The binder covered a largely helical surface of a bacterial hemerythrin-like domain-containing protein, where nonpolar side chains lay among acidic and basic ones, and extended to the target's C-terminal end.

Target sequence: MKIFEALRKDHDKQRALLKILLETQGESPTRQEYYQQLKDALATHAIAEERYFYAPLMQADETIALSRHGVAEHHQIDKLIAKLDDTEMSSPAWLAAFKQLTEKVEHHLAEEEREFFQMAGKALSEKEKHDLAEEYLAEMGS

Starting binder sequence: QEEEEEDEELIIELIAKALKTMTMKEVLDKKPELFFKILELVRKYRISKKSRKRLFDAFYDFIDKARRAVREGEDDDETFEELIEDFKEEARQ

In silico complex, binder last:
Amino acid sequence: MKIFEALRKDHDKQRALLKILLETQGESPTRQEYYQQLKDALATHAIAEERYFYAPLMQADETIALSRHGVAEHHQIDKLIAKLDDTEMSSPAWLAAFKQLTEKVEHHLAEEEREFFQMAGKALSEKEKHDLAEEYLAEMGS
Amino acid sequence: QEEEEEDEELIIELIAKALKTMTMKEVLDKKPELFFKILELVRKYRISKKSRKRLFDAFYDFIDKARRAVREGEDDDETFEELIEDFKEEARQ
């Protein structure tokens, strides 16, 4: 398995969790459980992606700006999660903030899959793509 | 060679010095800025691909340990100094 395929699988998991949560109401057990799963998925993915995708990409001049942008977007997502954690889950404000998170995450994932993966594919060797996937999957499986 | 090893040691010490001016929570909040500082330094001194990987691996290991320490309420100064020394040791080998 290559690094881009591994990242896409985790992106699809995030998309599925976002969709489920948009359909929840109030402070239901379903919303509480899936929100925790989403937070865990986003946090573990972001750390592993920064280590095994973005950090290697900064080794090339043509992908440095891409790496900076991706890391900054991960931080923005973290801030939106913090806002959600400070918002009463049963309030209309929670769903409004969650929609902001959804828009940011979906924009980030689409940008990575459309632009960043293509640029990274030109900068990384086939060996690097396989080695990074192995490291990424080990990190995600622990 | 010898010149690259001196540059690597300088970068490691500069990063460690910056970390010592912060708390663990401040480091976690400023992770992107620290990431960009490391990037700036490795480019300035034209550090090899292998050494860059070692530096970023050590940096993210440090971040993971700091996150765990903060989550578990173990983010005291003694623990932070230990994490900084672990970073320096890992970045060197």
């Amino acid at each position: 398995m290559k690094i881009f395929e591994a990242l896409r699988k985790d992106h699809d998991k995030q998309r599925a969790l976002l969709k489920i949560l948009l359909e929840t109401q109030g402070e239901s057990p379903t919303r509480q459980e899936y929100y925790q799963q989403l937070k865990d998925a986003l946090a573990t993915h972001a750390i592993a992606e920064e280590r095994y995708f973005y950090a290697p990409l900064m080794q090339a001049d043509e992908t440095i700006a891409l790496s900076r942008h991706g890391v900054a977007e991960h931080h923005q997502i973290d801030k939106l999660i913090a806002k959600l954690d400070d918002t009463e889950m049963s309030s209309p404000a929670w769903l409004a903030a969650f929609k902001q998170l959804t828009e940011k995450v979906e924009h980030h994932l689409a940008e990575e899959e459309r632009e960043f993966f293509q640029m990274a594919g030109k900068a990384l060797s086939e060996k690097e793509k396989h080695d990074l996937a192995e490291e990424y999957l080990a990190e995600m499986g622990s | 060679q010898e010149e690259e090893e001196e540059d690597e040691e300088l970068i490691i010490e500069l990063i460690a010095k910056a970390l010592k001016t912060m708390t663990m929570k401040e480091v976690l909040d400023k992770k992107p800025e620290l990431f960009f500082k490391i990037l700036e330094l490795v480019r300035k001194y034209r550090i090899s691909k292998k050494s860059r990987k070692r530096l970023f691996d050590a940096f993210y290991d440090f971040i993971d340990k700091a996150r765990r320490a903060v989550r578990e309420g173990e983010d005291d100064d003694e623990t932070f100094e230990e994490l900084i020394e672990d970073f320096k040791e890992e970045a060197r080998q």

All structures were modelled, so every effect on binding described here is a prediction and not a measurement. Each mutant was made from, and compared with, the best design up to that point, called the baseline. The first baseline was the 93-residue starting minibinder, which could not be placed reliably on the target.

## Mutant 1: D29R

D29R, in binder helix 2, was predicted to be neutral. The arginine reversed the local charge but only grazed target H75 and found no acidic partner. The starting design remained the baseline.

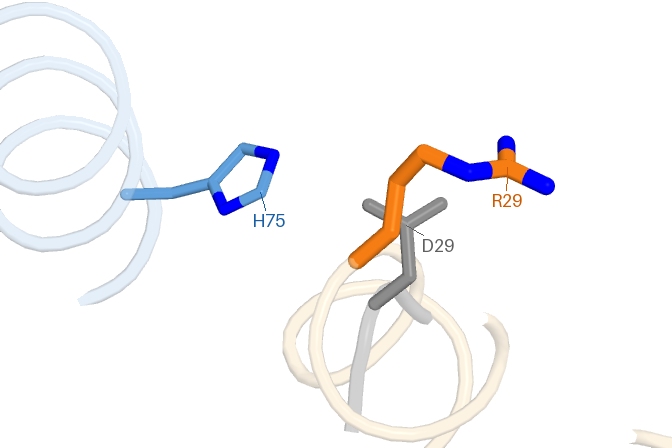
Binder mutation D29R beside target H75, with the old side chain in gray, the new one in orange and target residues in blue. Only one of the repeated predictions is pictured each time, with dashes for its possible hydrogen bonds; a bond that most other predictions lack is treated as absent in the text.

## Mutant 2: K31R

With K31R, also in helix 2, predicted affinity rose sharply. The binder now had a defined pose, in which R31 lay against target I47 and formed salt bridges with target E50 and D78. Lysine carries the same charge, so the advantage probably came from arginine's broad guanidinium group, which can engage carboxylates on either side. This mutant became the baseline.

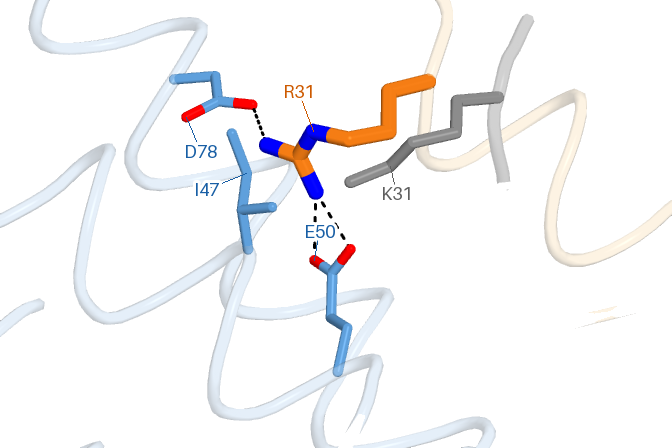
Binder mutation K31R with target I47, E50 and D78.

## Mutant 3: D64R

The modelled interface improved with D64R, in helix 3. The aspartate had sat close to target E139, whereas the arginine made no persistent contact. Relief of charge repulsion was the likely benefit, and it came despite binder F35 losing its packing on target Y54. D64R was carried forward.

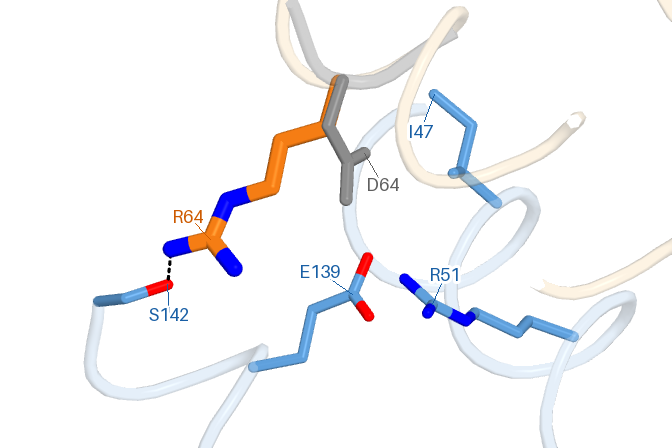
Binder mutation D64R with target I47, R51, E139 and S142.

## Mutant 4: R31L+E33T

Predicted binding was far weaker for R31L+E33T, and no reliable pose remained. In helix 2, R31 had bridged target E50 and D78, and E33 had rested on target H75. Leucine cannot form salt bridges, which plausibly explained the loss, although the threonine may have contributed. The baseline was unchanged.

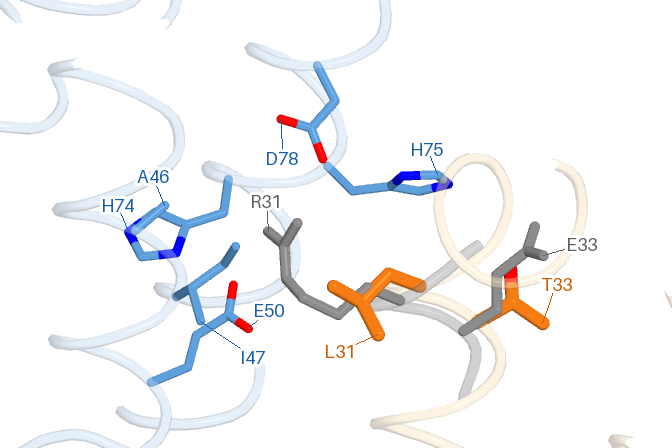
Binder mutations R31L+E33T, laid onto the baseline pose, with target I47, E50, H75 and D78.

## Mutant 5: K53H+Y60E

K53H+Y60E, both in helix 3, underperformed badly in silico and was discarded. Binder Y60 had packed against target I47, E50 and R51 and hydrogen-bonded to E50. The glutamate still touched I47 but put a negative charge near E50, a likely source of repulsion. The pose shifted, and binder R31 lost target I47 and D78, with binder R67 pairing with D78 instead. Position 53 was marginal before and after.

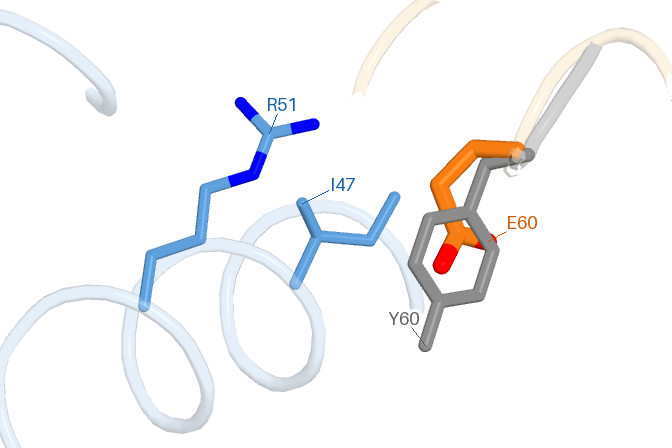
Binder mutation Y60E with target I47 and R51, the old binder laid onto the new pose.

## Mutant 6: I63M

I63M, in helix 3, was predicted to be deleterious. The isoleucine had packed on target I47, but the methionine held no lasting contact, and binder Y60 also lost I47. New packing between binder R64 and target E139 did not compensate. A compact, branched side chain seemed to fit better than a flexible one, and I63 was retained.

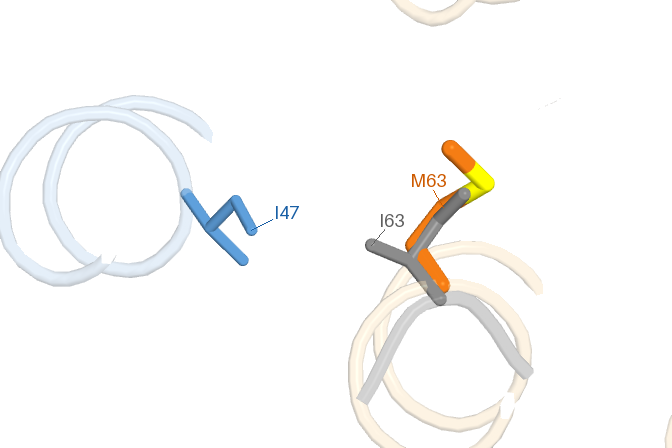
Binder mutation I63M with target I47.

## Mutant 7: R52W+Y60E

Predicted affinity fell steeply with R52W+Y60E, which could not be docked with confidence. In helix 3, R52 had hydrogen-bonded to the backbone of target M58, and Y60 had covered target I47, E50 and R51. Glutamate again replaced an aromatic ring beside an acidic residue, but its effect could not be separated from that of the bulky tryptophan. Neither mutation was kept.

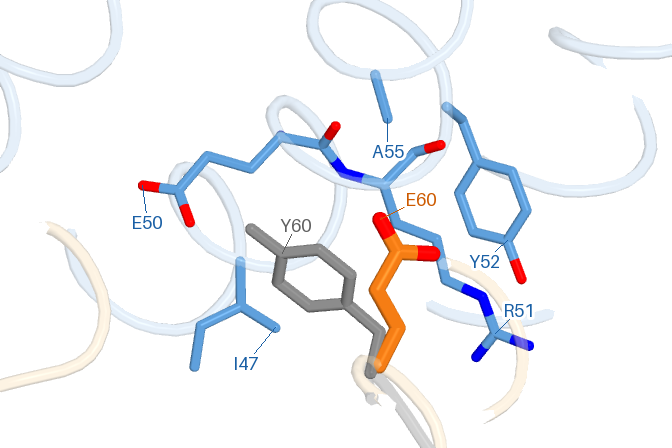
Binder mutation Y60E, laid onto the baseline pose, with target I47, E50 and R51.

## Mutant 8: P32A+D61S

P32A+D61S outperformed the baseline in silico and replaced it. In helix 2, A32 rested on target H75 as the proline had. In helix 3, S61 gave up the aspartate's salt bridge and only brushed target R51. Elsewhere, binder R64 packed on target E139 and binder R71 paired with target D40, while binder Y60 lost target I47. The local contacts did not explain the gain; alanine may have suited the helix better, but neither mutation was tested alone.

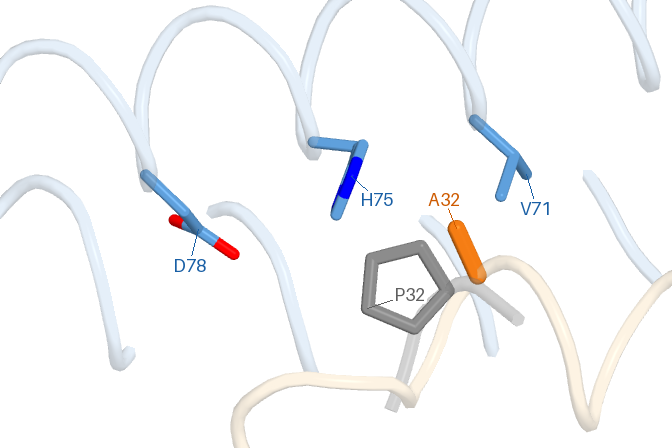
Binder mutation P32A with target V71, H75 and D78.

## Mutant 9: Y60P+R67G

The modelled interface deteriorated severely with Y60P+R67G, leaving no dependable pose. Y60 had engaged target E50 and R51, while R67 had paired with target D40 and lain against target A43. Proline and glycine removed those side chains, and both tend to destabilize helices, so helix 3 itself may have suffered. The baseline stood.

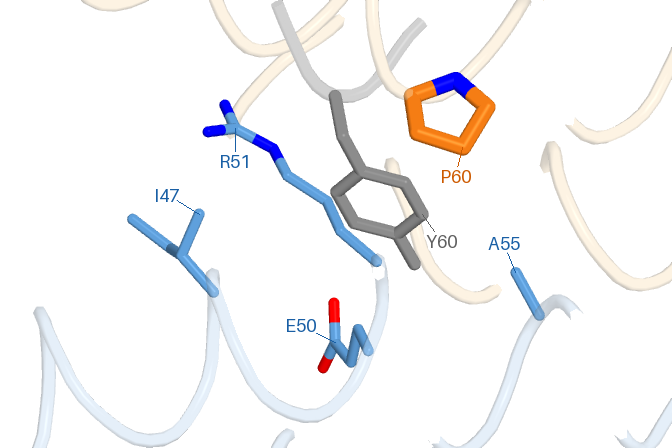
Binder mutation Y60P with target I47, E50, R51 and A55.

## Mutant 10: R31Y+R71H

R31Y+R71H was predicted to be strongly deleterious, and the binder again lacked a reliable placement. R31 in helix 2 had formed salt bridges with target E50 and D78, and R71 in helix 3 with target D40. Tyrosine and a mostly uncharged histidine would be poor substitutes at these acidic sites, though their separate effects were unknown. Both arginines stayed.

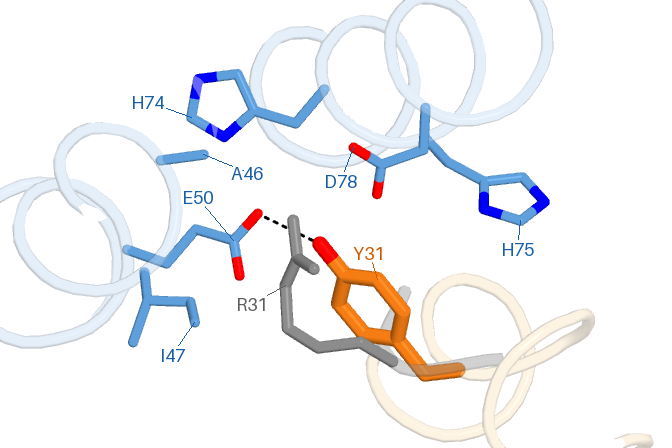
Binder mutation R31Y with target I47, E50, H74 and D78.

## Mutant 11: R71K

Predicted affinity was essentially unchanged by R71K. Lysine preserved the salt bridge with target D40, suggesting that either basic residue served here. At target Q59, a backbone hydrogen bond involving binder K49 appeared and packing by binder R52 disappeared. The mutation was not adopted.

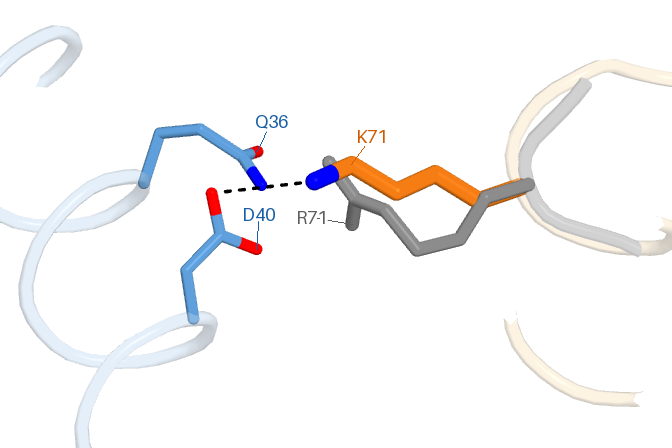
Binder mutation R71K with target Q36 and D40.

## Mutant 12: K53V+I63R

For K53V+I63R, both in helix 3, predicted binding was much weaker. V53 packed on target Q59, which the lysine had only skimmed, but R63 scarcely reached target I47, the isoleucine's partner. Binder R67 and R71 lost their salt bridges with target D40, and binder R64 came near the like-charged target R51. A long, charged residue at a nonpolar contact was the more plausible cause. The pair was dropped.

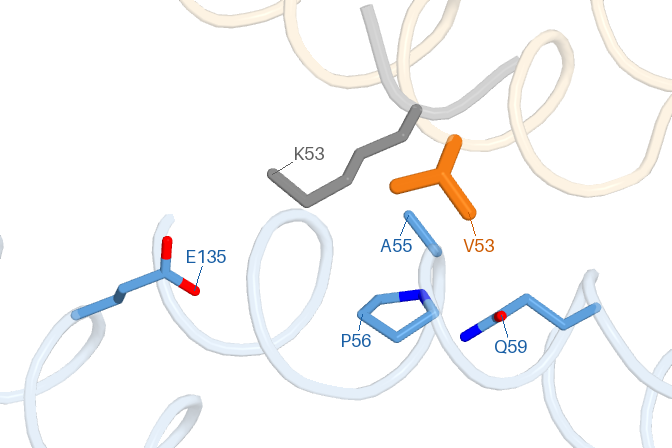
Binder mutation K53V with target A55, P56, Q59 and E135.

## Mutant 13: R52T

R52T, in helix 3, left the modelled interface about as good as before. Threonine packed on target Q59 just as arginine had, so neither length nor charge appeared necessary. The baseline did not change.

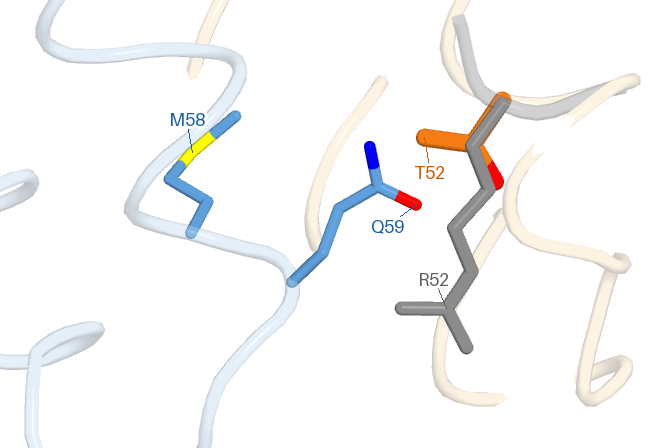
Binder mutation R52T with target M58 and Q59.

## Mutant 14: I63W

I63W caused a large fall in predicted affinity. Tryptophan still packed on target I47, but binder R67 lost its salt bridge with target D40, and binder R64 approached target R51 even as it paired with target E139. The large ring may have disturbed the seating of helix 3. Isoleucine was kept.

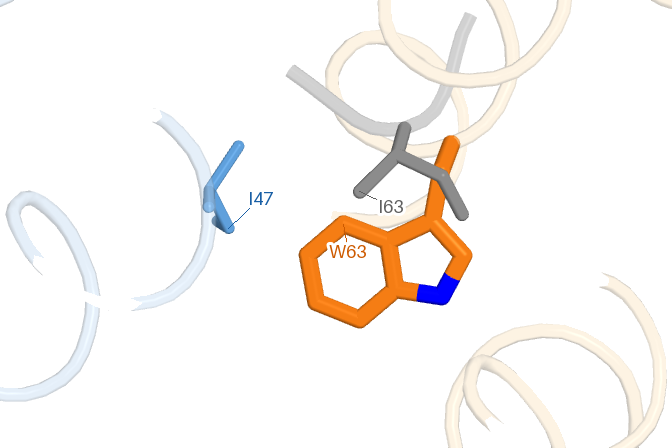
Binder mutation I63W with target I47.

## Mutant 15: R31H+L39F

R31H+L39F, both in helix 2, underperformed by a wide margin in silico. H31 hydrogen-bonded to target E50 but lacked the arginine's salt bridges and its packing on target I47. F39 met the same target residues as leucine: M58, I64 and R68. Binder R43, F56 and R67 lost contacts with target D61, M58 and D40, respectively. Lost charge at 31, added bulk at 39, or both could have been responsible, and neither was retained.

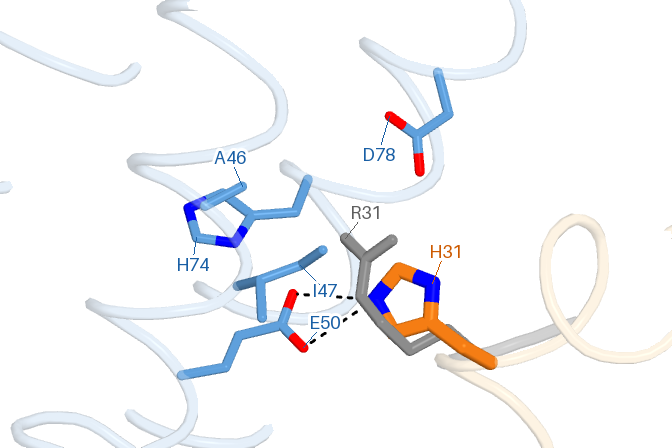
Binder mutation R31H with target I47, E50, H74 and D78.

## Mutant 16: F36L+Y60E

Predicted binding was weaker with F36L+Y60E. In helix 2, the smaller L36 kept target R68 and V71 but lost A72. In helix 3, E60 touched target I47 and paired with target R51, but lost the tyrosine's hydrogen bond to target E50 and lay near the acidic target E139. The pose shifted, with binder F35 leaving target A55 and V71 for E50. The new salt bridge apparently did not offset the lost aromatic packing, and the baseline was retained.

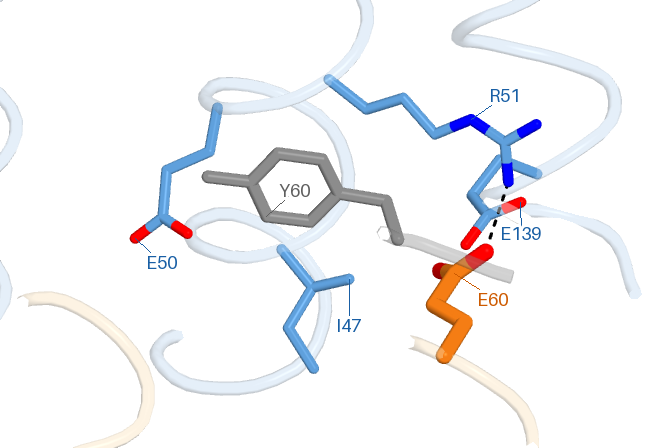
Binder mutation Y60E with target I47, E50, R51 and E139.

## Mutant 17: R52T+R67Y

Predicted affinity rose with R52T+R67Y, both in helix 3. T52 maintained the packing on target Q59. Y67 exchanged the arginine's salt bridge with target D40 for a hydrogen bond and extended its packing from target A43 to I47. Binder R64 gained a salt bridge with target E139, and binder R71 added packing on D40. Because R52T alone had been neutral, the tyrosine probably supplied the gain by covering more nonpolar surface. This became the baseline.

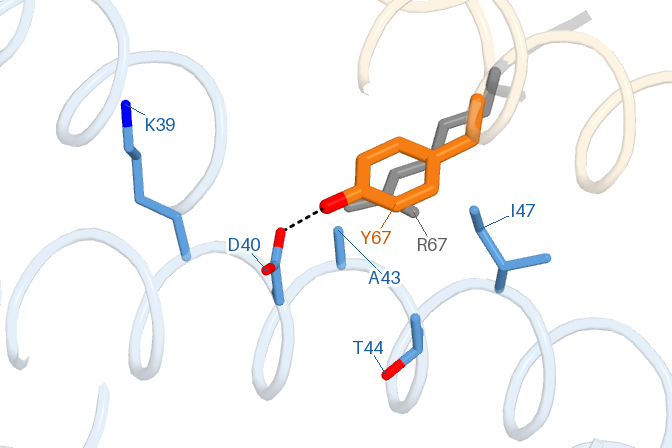
Binder mutation R67Y with target D40, A43, T44 and I47.

## Mutant 18: E40D+R71K

E40D+R71K was predicted to be neutral. In helix 2, the binder's new aspartate formed a salt bridge with target R68, where the glutamate had made no stable contact. K71 kept the salt bridge with target D40 but lost the arginine's packing on that residue and on target Q36. These changes may have cancelled, or each may have mattered little. The pair was not carried forward.

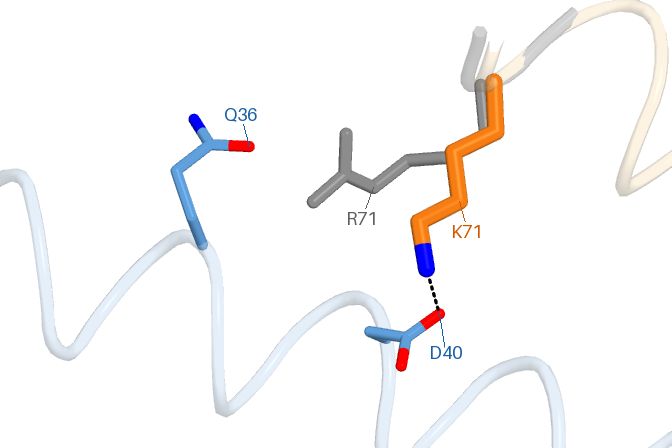
Binder mutation R71K with target Q36 and D40.

## Mutant 19: D7N+R71K

D7N+R71K performed on a par with the baseline in silico. Position 7, in helix 1, held no regular target contact as either residue. K71 again preserved the salt bridge with target D40 without arginine's extra packing, which therefore seemed dispensable. The baseline was kept.

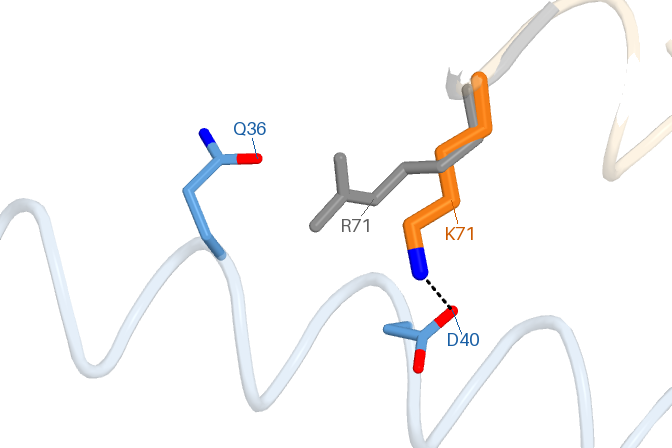
Binder mutation R71K with target Q36 and D40.

## The final design

The best design was mutant 17, which carried K31R+P32A+R52T+D61S+D64R+R67Y. It far outperformed the starting binder in silico and had a confidently predicted interface formed by helices 2 and 3.

Final binder sequence: QEEEEEDEELIIELIAKALKTMTMKEVLDKRAELFFKILELVRKYRISKKSTKRLFDAFYSFIRKAYRAVREGEDDDETFEELIEDFKEEARQ

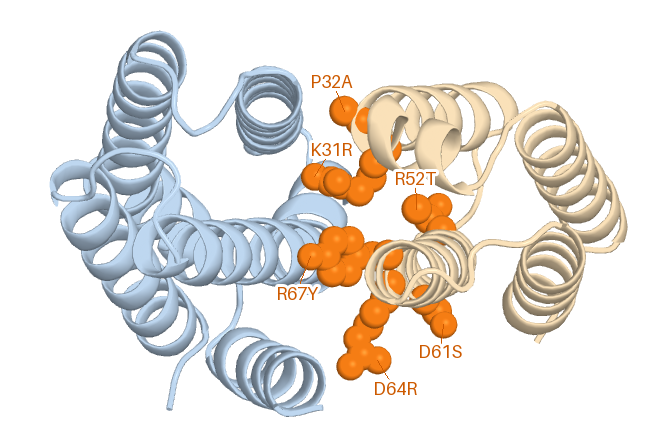
The whole final complex, with the target in pale blue, the binder in pale orange and side chains that differ from the start as orange spheres.

## What the predictions favored

The predictions favored arginine at binder position 31, spanning target E50 and D78 and resting on I47. It was far better than lysine, and every mutant that replaced it fared much worse, although each carried a second mutation.

Around target I47, they favored a compact isoleucine at binder position 63 and a tyrosine at 67, which could pack while hydrogen-bonding to target D40. Tyrosine at 60 similarly combined packing on target E50 and R51 with a hydrogen bond. Binder F35, F36, L39 and F56 covered the patch formed by target A55, M58, I64, R68, V71 and A72, though none was varied alone.

Toward the edges, arginine was preferred to aspartate at binder position 64, where it finally engaged target E139 and S142, and either arginine or lysine served at 71, opposite target D40. Position 52 accepted threonine as readily as arginine.

The changes to avoid were an acidic residue facing target E139 and methionine or tryptophan at binder position 63. On the evidence of double mutants only, so were arginine at 63, glutamate at 60, and proline or glycine within the contact face of helix 3. An added salt bridge did not by itself guarantee stronger predicted binding.